The target is a bacterial RES domain-containing protein.

Target sequence: MPAFEVTPYHGRGIRIVEAQHRIATNRLAADAVDQALLEALADEVKPPLPDAARHLPWLLASPFRYGLGRPSRYRAADVRPGIFYASEDIETAVTETAYWRLVAFARSPGFVRPRTPTPMSAFSVAVDAPRSIDLTQEPQDRWTHPSDYRETQSLAARARTDEIAAIRAPSARRAGGINLAVLDPAALKPPPRPHSSWAYLATTDGLLATREMSGQAMRFSPANFGLPPFSPARPDDR

Starting minibinder: MKTRLEKFEELKKSFYKILKKLTSKEKIKFNKERLNTLSPVEKEDFAMAFDLWKNSGKYENPKEGFLDAYLKVIRGRFE

Co-folded model of the target and the binder:
């Protein structure tokens, strides 16, 4: 990694996911046998979790277990382990997930855009990386291409061989936003902590993200991201 | 050449075949054999769908809940 200063990173990453509910009851009607069967089958095929992630709760560990066949900005499709992505502020985290939700609306086959809000939960987690690189001190163009990830994937491959635990990078989706790509699960310091609750509503031409118990709202359209406009939504449930 | 919708529907149908009912012992054996025919990517999708479903709190209809989780997982492959 000859081009980058390696420095420690200490901060918090914010990640937003669809709201998850833990139901204290495990009552699945007459389906307890089906749940046990599905768990046994999933266990047969579950990919390995890196040893450094085994102590992490599911919310933090899952990004390191999965991702095969699905590339991301800092990971080629066939590379393991996965990467934990987060943002340094909530607006960037919301913008990042809004982008992918708009892509899903445009590209996911056979889906009707939801007519009701999707509840979203943001959490934060401490990130303490003894070895990190900071791409925000570099010209942005190389690291922020909207869809061509070859430069960032090549960087991350070299970063892994140099035992870099985290990459601090400019967001390609929100000007001035900062993202974290956590390569080493040991850099995440549980517990994850609740940050904020949001609702994402598909609109005719985009997405509205509203923060619960707040007046804060963020609007997005495909044009905000250089994406083609939506095809007209079908109104029926099929 | 297969369209994106045709690929999606094939994955959905393959998932339903794994869930077909037999006796509990025969279900496990039959489904393990069917799992061996999946690609590494498809195996991950199945496992990720179970983790997502288990953590979703949507337990009232497990087949519908698991199907919903599976569709969320495979949606990302067509982005």
């Amino acid at each position: 990694m000859p081009a980058f200063e390696v420095t420690p990173y200490h901060g918090r990453g914010i990640r937003i996911v669809e709201a998850q509910h833990r139901i204290a009851t495990n009552r699945l009607a007459a389906d307890a046998v089906d749940q046990a069967l599905l768990e046994a089958l999933a266990d047969e095929v579950k990919p390995p979790l890196p040893d450094a992630a085994r102590h992490l709760p599911w919310l933090l560990a899952s990004p390191f277990r999965y991702g095969l066949g699905r590339p991301s900005r800092y990971r080629a499709a066939d590379v393991r382990p996965g990467i934990f992505y987060a943002s340094e502020d909530i607006e960037t985290a919301v913008t990042e997930t809004a982008y992918w939700r708009l892509v899903a609306f445009a590209r996911s086959p056979g889906f009707v855009r939801p007519r009701t809000p999707t509840p979203m939960s943001a959490f934060s987690v401490a990130v303490d990386a003894p070895r990190s690189i900071d791409l925000t001190q570099e010209p942005q163009d190389r690291w922020t291409h909207p869809s061509d990830y070859r430069e960032t994937q090549s960087l991350a491959a070299r970063a892994r061989t140099d035992e870099i635990a985290a990459i601090r990078a400019p967001s390609a989706r929100r000007a001035g936003g900062i993202n974290l790509a956590v390569l080493d699960p040991a850099a995440l310091k549980p517990p994850p902590r609740p940050h904020s609750s949001w609702a994402y509503l598909a609109t005719t031409d985009g997405l509205l993200a509203t923060r619960e118990m707040s007046g804060q709202a963020m609007r997005f359209s495909p044009a905000n991201f250089g994406l083609p406009p939506f095809s007209p939504a079908r109104p029926d449930d099929r | 050449m297969k369209t994106r919708l045709e690929k999606f529907e094939e994955l959905k149908k393959s998932f339903y075949k794994i869930l077909k009912k037999l006796t509990s012992k025969e279900k496990i054996k039959f489904n393990k054999e069917r799992l061996n025919t999946l690609s590494p990517v498809e195996k991950e999708d199945f496992a990720m769908a179970f983790d997502l479903w288990k953590n979703s709190g949507k337990y009232e209809n497990p087949k519908e809940g698991f199907l919903d989780a599976y569709l969320k997982v495979i949606r990302g492959r067509f982005e």

All structures and changes in binding described here are computational predictions, and none has been confirmed by measurement.

The first candidate, carrying K43->I, S56->H and G76->W, is predicted to lose a great deal of affinity against the starting design, which is our baseline. Binder K43 originally rests on target V45, while S56 and G76 only graze target H21 and R70. The variant has no reliable pose, so we cannot follow its new side chains. Rings at those small positions may crowd the interface, but no mutation can be singled out. The baseline stays.

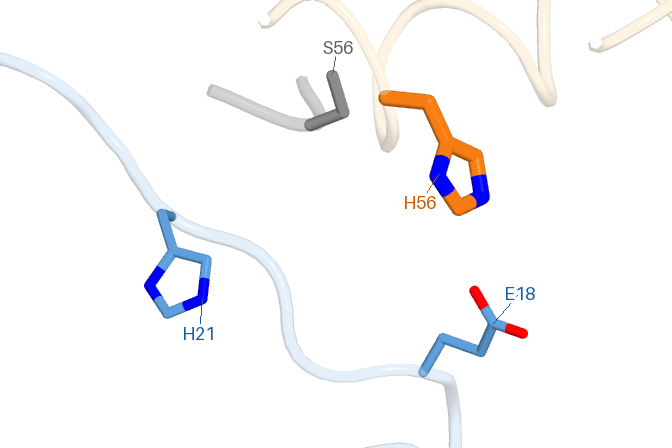
Binder S56->H near target E18 and H21, laid onto the earlier pose, with the old side chain gray, the new one orange and target residues blue. Throughout, dashed lines are the polar contacts of just the one model drawn; the discussion ignores those that don't recur across predictions.

Together, D51->V, S56->H and G76->E render the binder far less potent in predicted binding. In the baseline, binder D51 forms a salt bridge with target K46, hydrogen-bonds to Y66 and lies against both W58 and Y66. Valine can supply neither the charge nor the hydrogen bond. That is a plausible cause, although this complex cannot be modeled with confidence and the other mutations may contribute. None is kept.

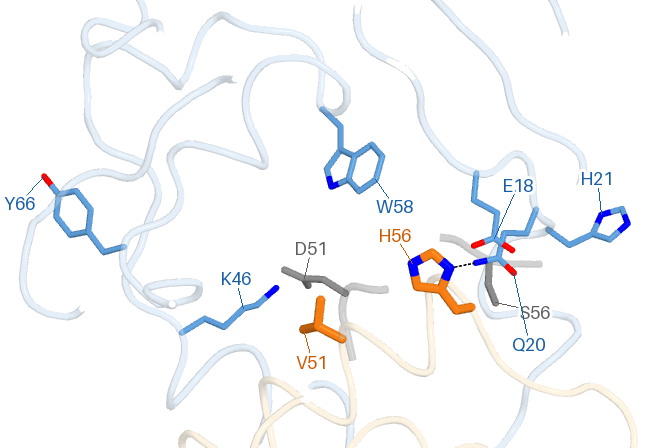
Binder D51->V and S56->H, with target H21, K46, W58 and Y66.

The binder is next changed by R75->M, G76->Y and R77->L, all in helix 4, and the prediction is impaired binding. Binder R75 normally lies against target S108 and F111, and R77 hydrogen-bonds to the backbone of target L68 and G69. A leucine side chain cannot donate those bonds, and the set strips positive charge from this end of the helix. Either could matter, but the variant's placement is uncertain. The baseline is unchanged.

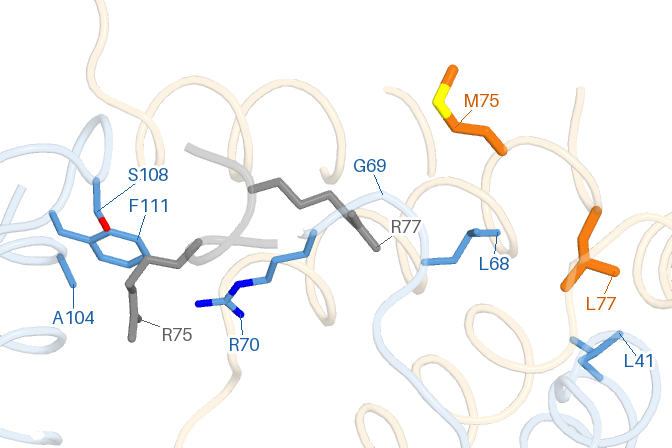
Binder R77->L and R75->M on the earlier pose, with target L68, G69, S108 and F111.

Modeling suggests that R4->E, D51->L and Y59->W greatly loosen binding relative to the baseline. Binder R4 had been hydrogen-bonding to the backbone of target R107, and the loop residue Y59 had been touching target I23. No dependable pose emerges, and the candidate is dropped. Once again a hydrophobic replacement for binder D51 accompanies a large loss, which suggests that target K46 and Y66 need a polar partner.

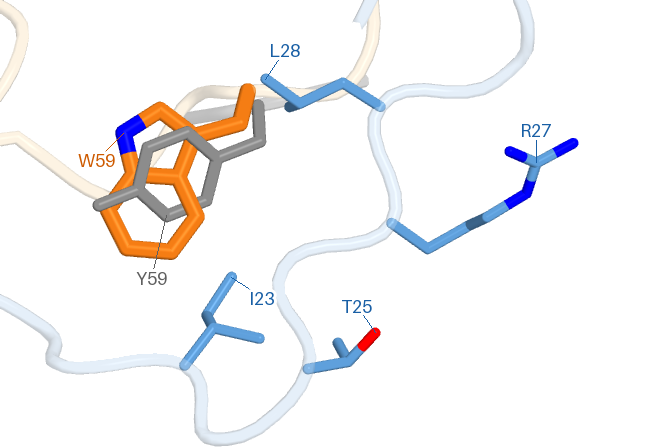
Binder Y59->W on the earlier pose, with target I23, T25, R27 and L28.

The N55->H, Y59->K variant is predicted to keep about the same affinity. Histidine at binder position 55, in helix 3, sits against target W58 as the asparagine did. Lysine at 59 gives up the tyrosine's contact with target I23 and brings a positive charge near target R22. The mutations could each be neutral, or a gain could be cancelling a loss. The starting design remains the baseline.

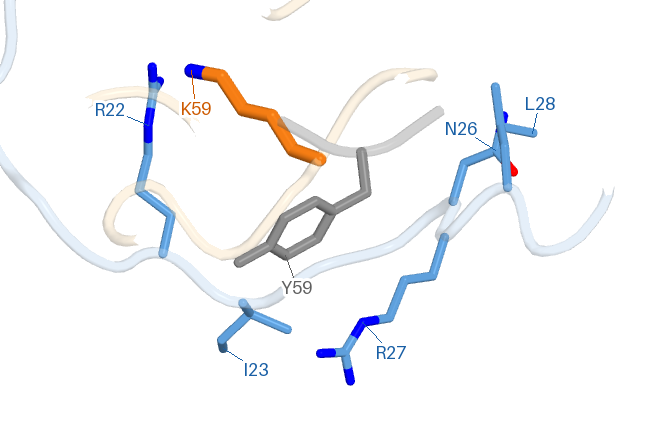
Binder Y59->K, with target R22, I23, N26, R27 and L28.

L5->R, M48->E and N55->H render the binder more potent at binding the target, as computed. The clearest difference is in helix 3, where binder E48 preserves the methionine's packing against target Y66 and adds a salt bridge to target R70. Glutamate suits this spot, with methylenes to lay on the ring and a carboxylate for the arginine. Binder R5 and H55 retain their predecessors' contacts with target P109 and W58. The salt bridge is the likeliest explanation, though it is not tested alone. All three mutations enter the baseline.

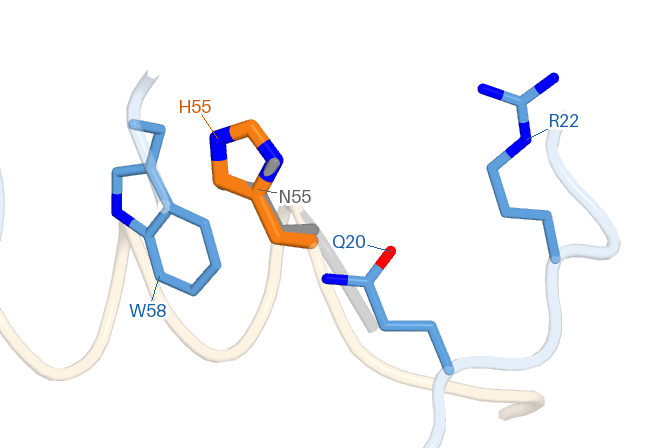
Binder N55->H, with target Q20, R22 and W58.

This new baseline is changed by S56->N and V73->Y, and what follows is a predicted impairment. Binder S56 and V73 had only skimmed target H21 and R70; now N56 meets target W58 and Y73 meets L41. The binder shifts, gaining a salt bridge from its D45 to target R70, but its L22, A47 and P62 come off target L41, Y66 and D31, respectively. The larger side chains seem to make their contacts at the expense of existing ones, and neither is retained.

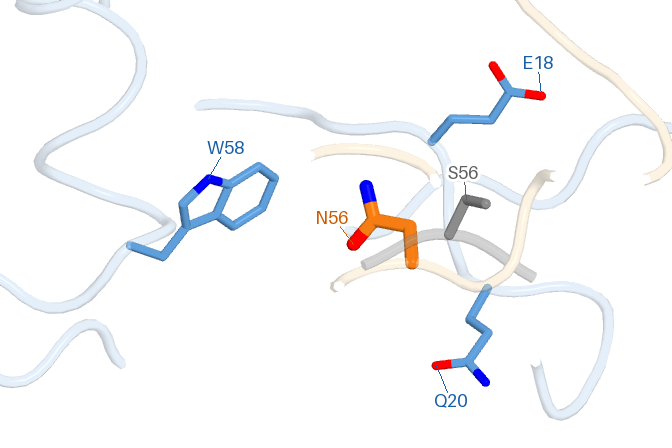
Binder S56->N, with target E18, Q20 and W58.

The modeled complex suggests that R5->F, S24->M and H55->M loosen binding. Binder position 5 moves from target P109 to F111, M24 in helix 2 reaches target V33 and L37, and M55 stays on target W58. The pose shifts, and among other changes binder D51 gains a hydrogen bond to target W58 while binder L22 leaves target L41. These mostly reasonable contacts do not explain the loss. The baseline stands.

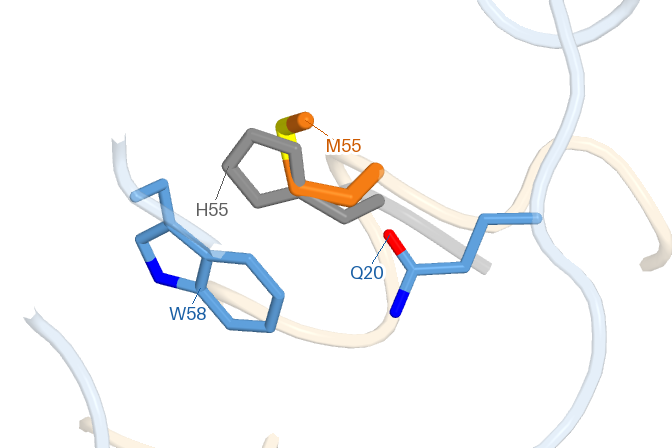
Binder H55->M, with target Q20 and W58.

The K72->F, G76->K variant gains a great deal of predicted affinity. Local contacts in helix 4 do not account for this: binder F72 gives up the lysine's salt bridge to target E18 without finding a stable partner, and K76 sits near the like-charged target R70. However, the whole binder resettles. Its R5 now packs against target G110 and hydrogen-bonds to that backbone, and its S24 hydrogen-bonds to target D34, while its L22, I28 and V41 lose their packing on target L41, L37 and L68. The benefit may come from this new seating. Both mutations are carried into the baseline.

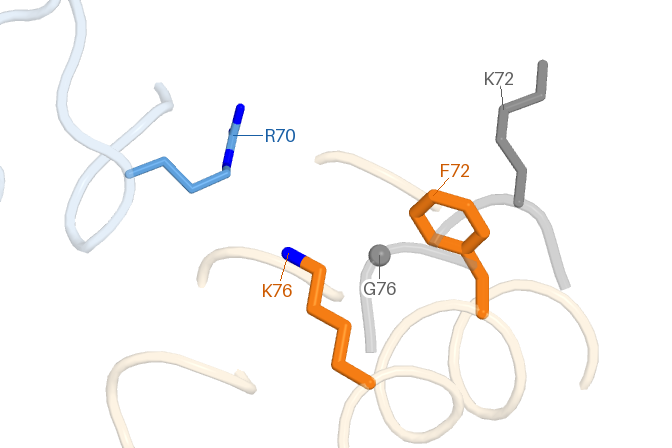
Binder G76->K and K72->F with target R70, the old binder laid onto the new pose.

S56->M, K58->M and Y59->F are predicted to render the binder far less potent. In the reseated baseline, binder S56 shares a backbone hydrogen bond with target H21, and Y59 lies on target Q35. Both interactions disappear, and the methionines merely brush the target around Q20. Elsewhere binder D68 gains a salt bridge to target R22, but binder R5 leaves target G110 and binder E48 loses its bridge to target R70. Altering the end of helix 3 and the following loop appears to disturb distant contacts, and the set is discarded.

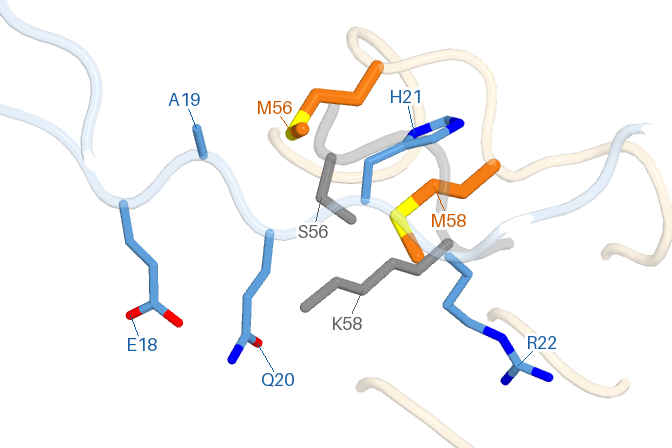
Binder S56->M and K58->M, with target A19, Q20, H21 and R22.

Helix 3 of the binder is changed by E44->Q and D45->P, and the computed result is severe impairment. In the baseline these acids pair with target R80 and R70, respectively, and E44 also lies against target P47 and L68. The mutations remove both charges and put a proline into a helix. Lost pairing, a distorted backbone or both could be responsible, since there is no trustworthy pose to inspect. Both acids stay.

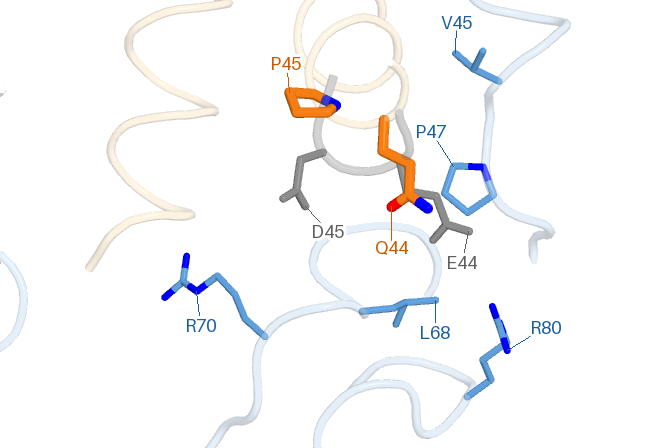
Binder E44->Q and D45->P, with target P47, L68, R70 and R80.

The modeled complex suggests that K12->E and L52->K leave binding essentially unchanged. Binder position 12, in helix 1, has no lasting contact with the target in either form. K52 rests on target W58 as the leucine did, presumably because the aliphatic stem of lysine can stand in for a hydrophobic side chain. Neither mutation is adopted.

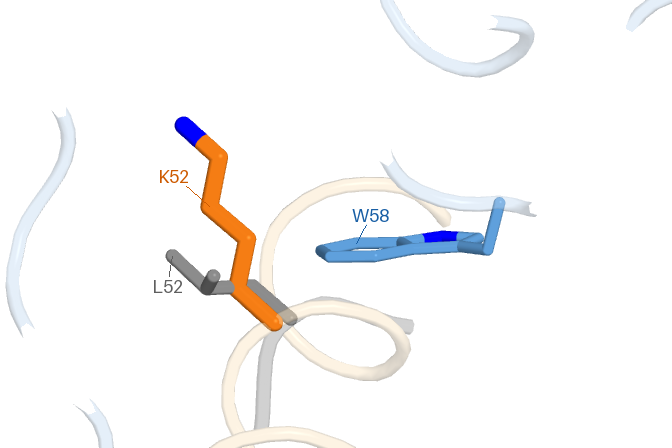
Binder L52->K, with target W58.

The N31->L, V41->E, H55->N variant is predicted to lose affinity. Binder L31 turns a glancing contact with target L38 into proper packing, E41 loses the valine's faint touch on target L68, and N55 remains on target W58. Farther away, binder R5 no longer packs against target G110. The result is compatible with a preference for histidine at 55, but the contacts point to no clear cause. The baseline holds.

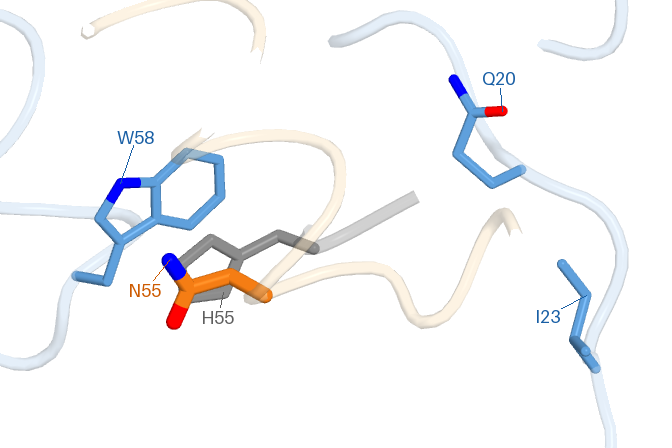
Binder H55->N, with target Q20, I23 and W58.

K17->E and K29->E render the binder neither more nor less potent in the prediction. These positions, in helices 1 and 2, make no persistent contact with the target before or after, which probably explains why reversing their charges matters so little. The baseline keeps its lysines.

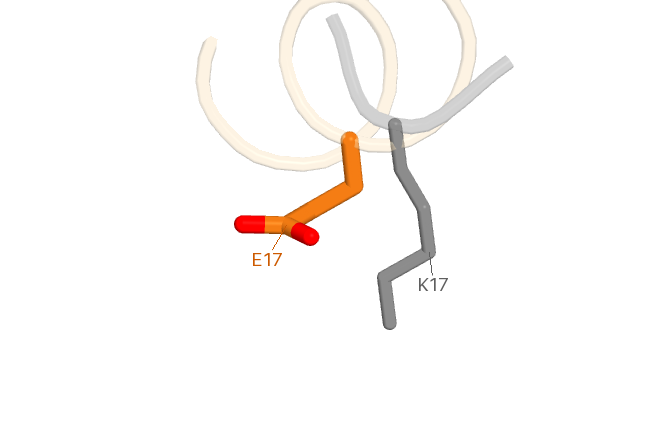
Binder K17->E, with no target residue close enough to draw.

The binder is changed by A47->V, F50->R and F66->R, and a large impairment of binding is predicted. In the baseline, binder F50 covers target L38, E39 and A42, F66 lies on target L38 and L41, and A47 fits against target V45 and K46. Arginines would put charge onto this largely hydrophobic helical face, and valine may be too bulky at 47. That remains an inference, because the variant cannot be placed reliably. It is set aside.

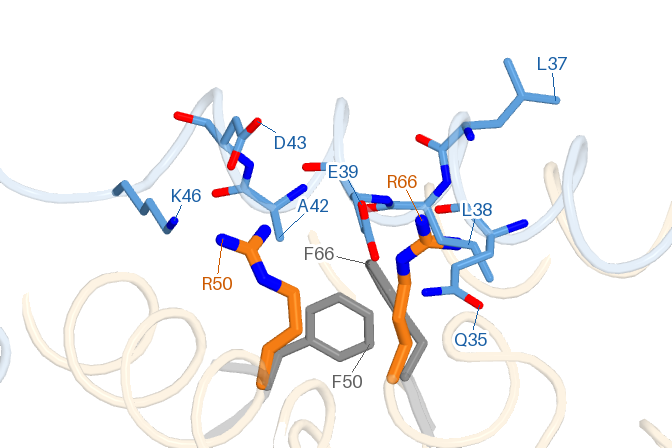
Binder F66->R and F50->R on the earlier pose, with target Q35, L38, E39 and A42.

The modeled complex suggests that I28->L, E44->L and E60->R loosen binding considerably. Binder L44 still touches target P47 but loses L68 and the salt bridge to R80. Binder R60 brings a positive charge near target R22, and L28 trades target D34 for L37 while keeping L38. Binder R5 also loses its packing on target G110, and binder E79 its hydrogen bond to target S108. Removing the acid at 44 again accompanies a large loss, which suggests that its charge matters. Nothing is carried forward.

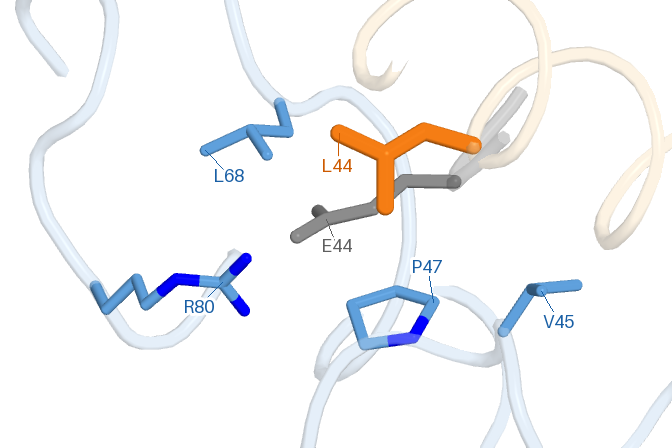
Binder E44->L, with target V45, P47, L68 and R80.

The F50->Y, Y59->E, K63->L variant loses affinity in the prediction. Binder K63, in helix 4, had formed salt bridges with target D31 and D34, whereas leucine keeps only the packing on target L38. Binder Y50 holds target E39 and A42 but loses L38, and E59 leaves target Q35. The pose shifts: binder I28 gains target L37, but the links from binder R5 and E79 to target G110 and S108 break. Leaving the target's acidic patch without its lysine is one plausible cause. The baseline is retained.

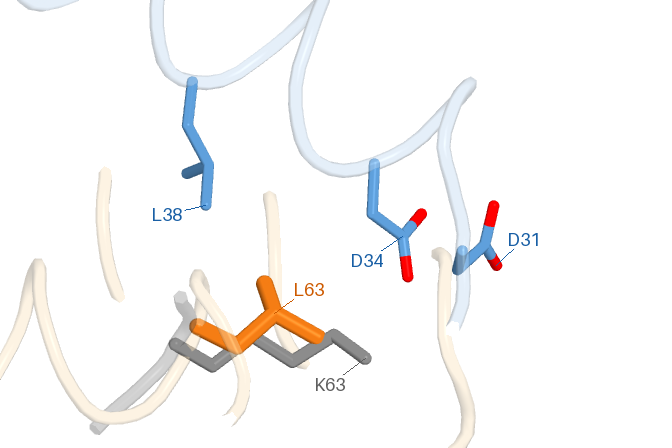
Binder K63->L, with target D31, D34 and L38.

The best design overall therefore carries L5->R, M48->E, N55->H, K72->F and G76->K. It is predicted to bind far better than the starting design, and its interface is modeled with confidence.

Final sequence: MKTRREKFEELKKSFYKILKKLTSKEKIKFNKERLNTLSPVEKEDFAEAFDLWKHSGKYENPKEGFLDAYLFVIRKRFE

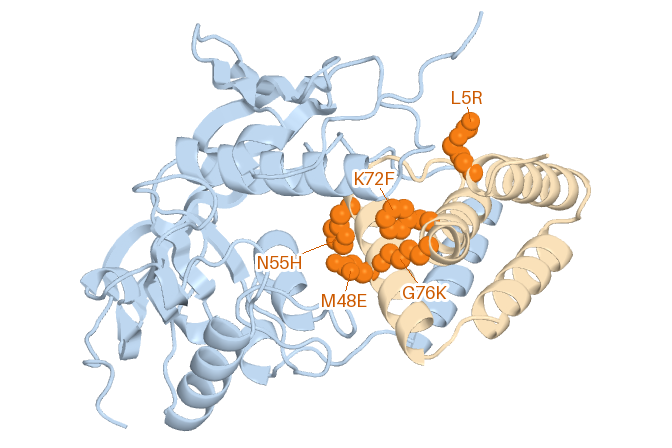
The whole final complex, with the target pale blue, the binder pale orange and the side chains that differ from the start as orange spheres.

The predictions favor a binder that covers the target's L38, L41, A42 and V45 with hydrophobic side chains, here leucine at 35, phenylalanines at 46, 50 and 66, and a small alanine at 47. Around that patch they favor complementary charges. Binder helix 3 presents E44 to target R80, D45 and E48 to target R70, and D51 to target K46, with D51 also hydrogen-bonding to target W58 and Y66. Binder K63 answers target D31 and D34.

At the edges, the favored design makes hydrogen bonds from binder R5, S24, S56 and E79 to target G110, D34, H21 and S108, respectively. Binder H55 lies on target W58, as does position 52, where leucine or lysine appears to serve. Binder F72 and K76 are favored as a pair, perhaps for the pose that comes with them.

Because every candidate combines mutations, the case for any single position is circumstantial. Still, the predictions argue against removing the binder's acids at 44 and 51 or its lysine at 63, putting charge at 50 and 66, introducing proline into helix 3, or enlarging S56. They also discourage adding bulk at the rim when the new contacts cost established ones.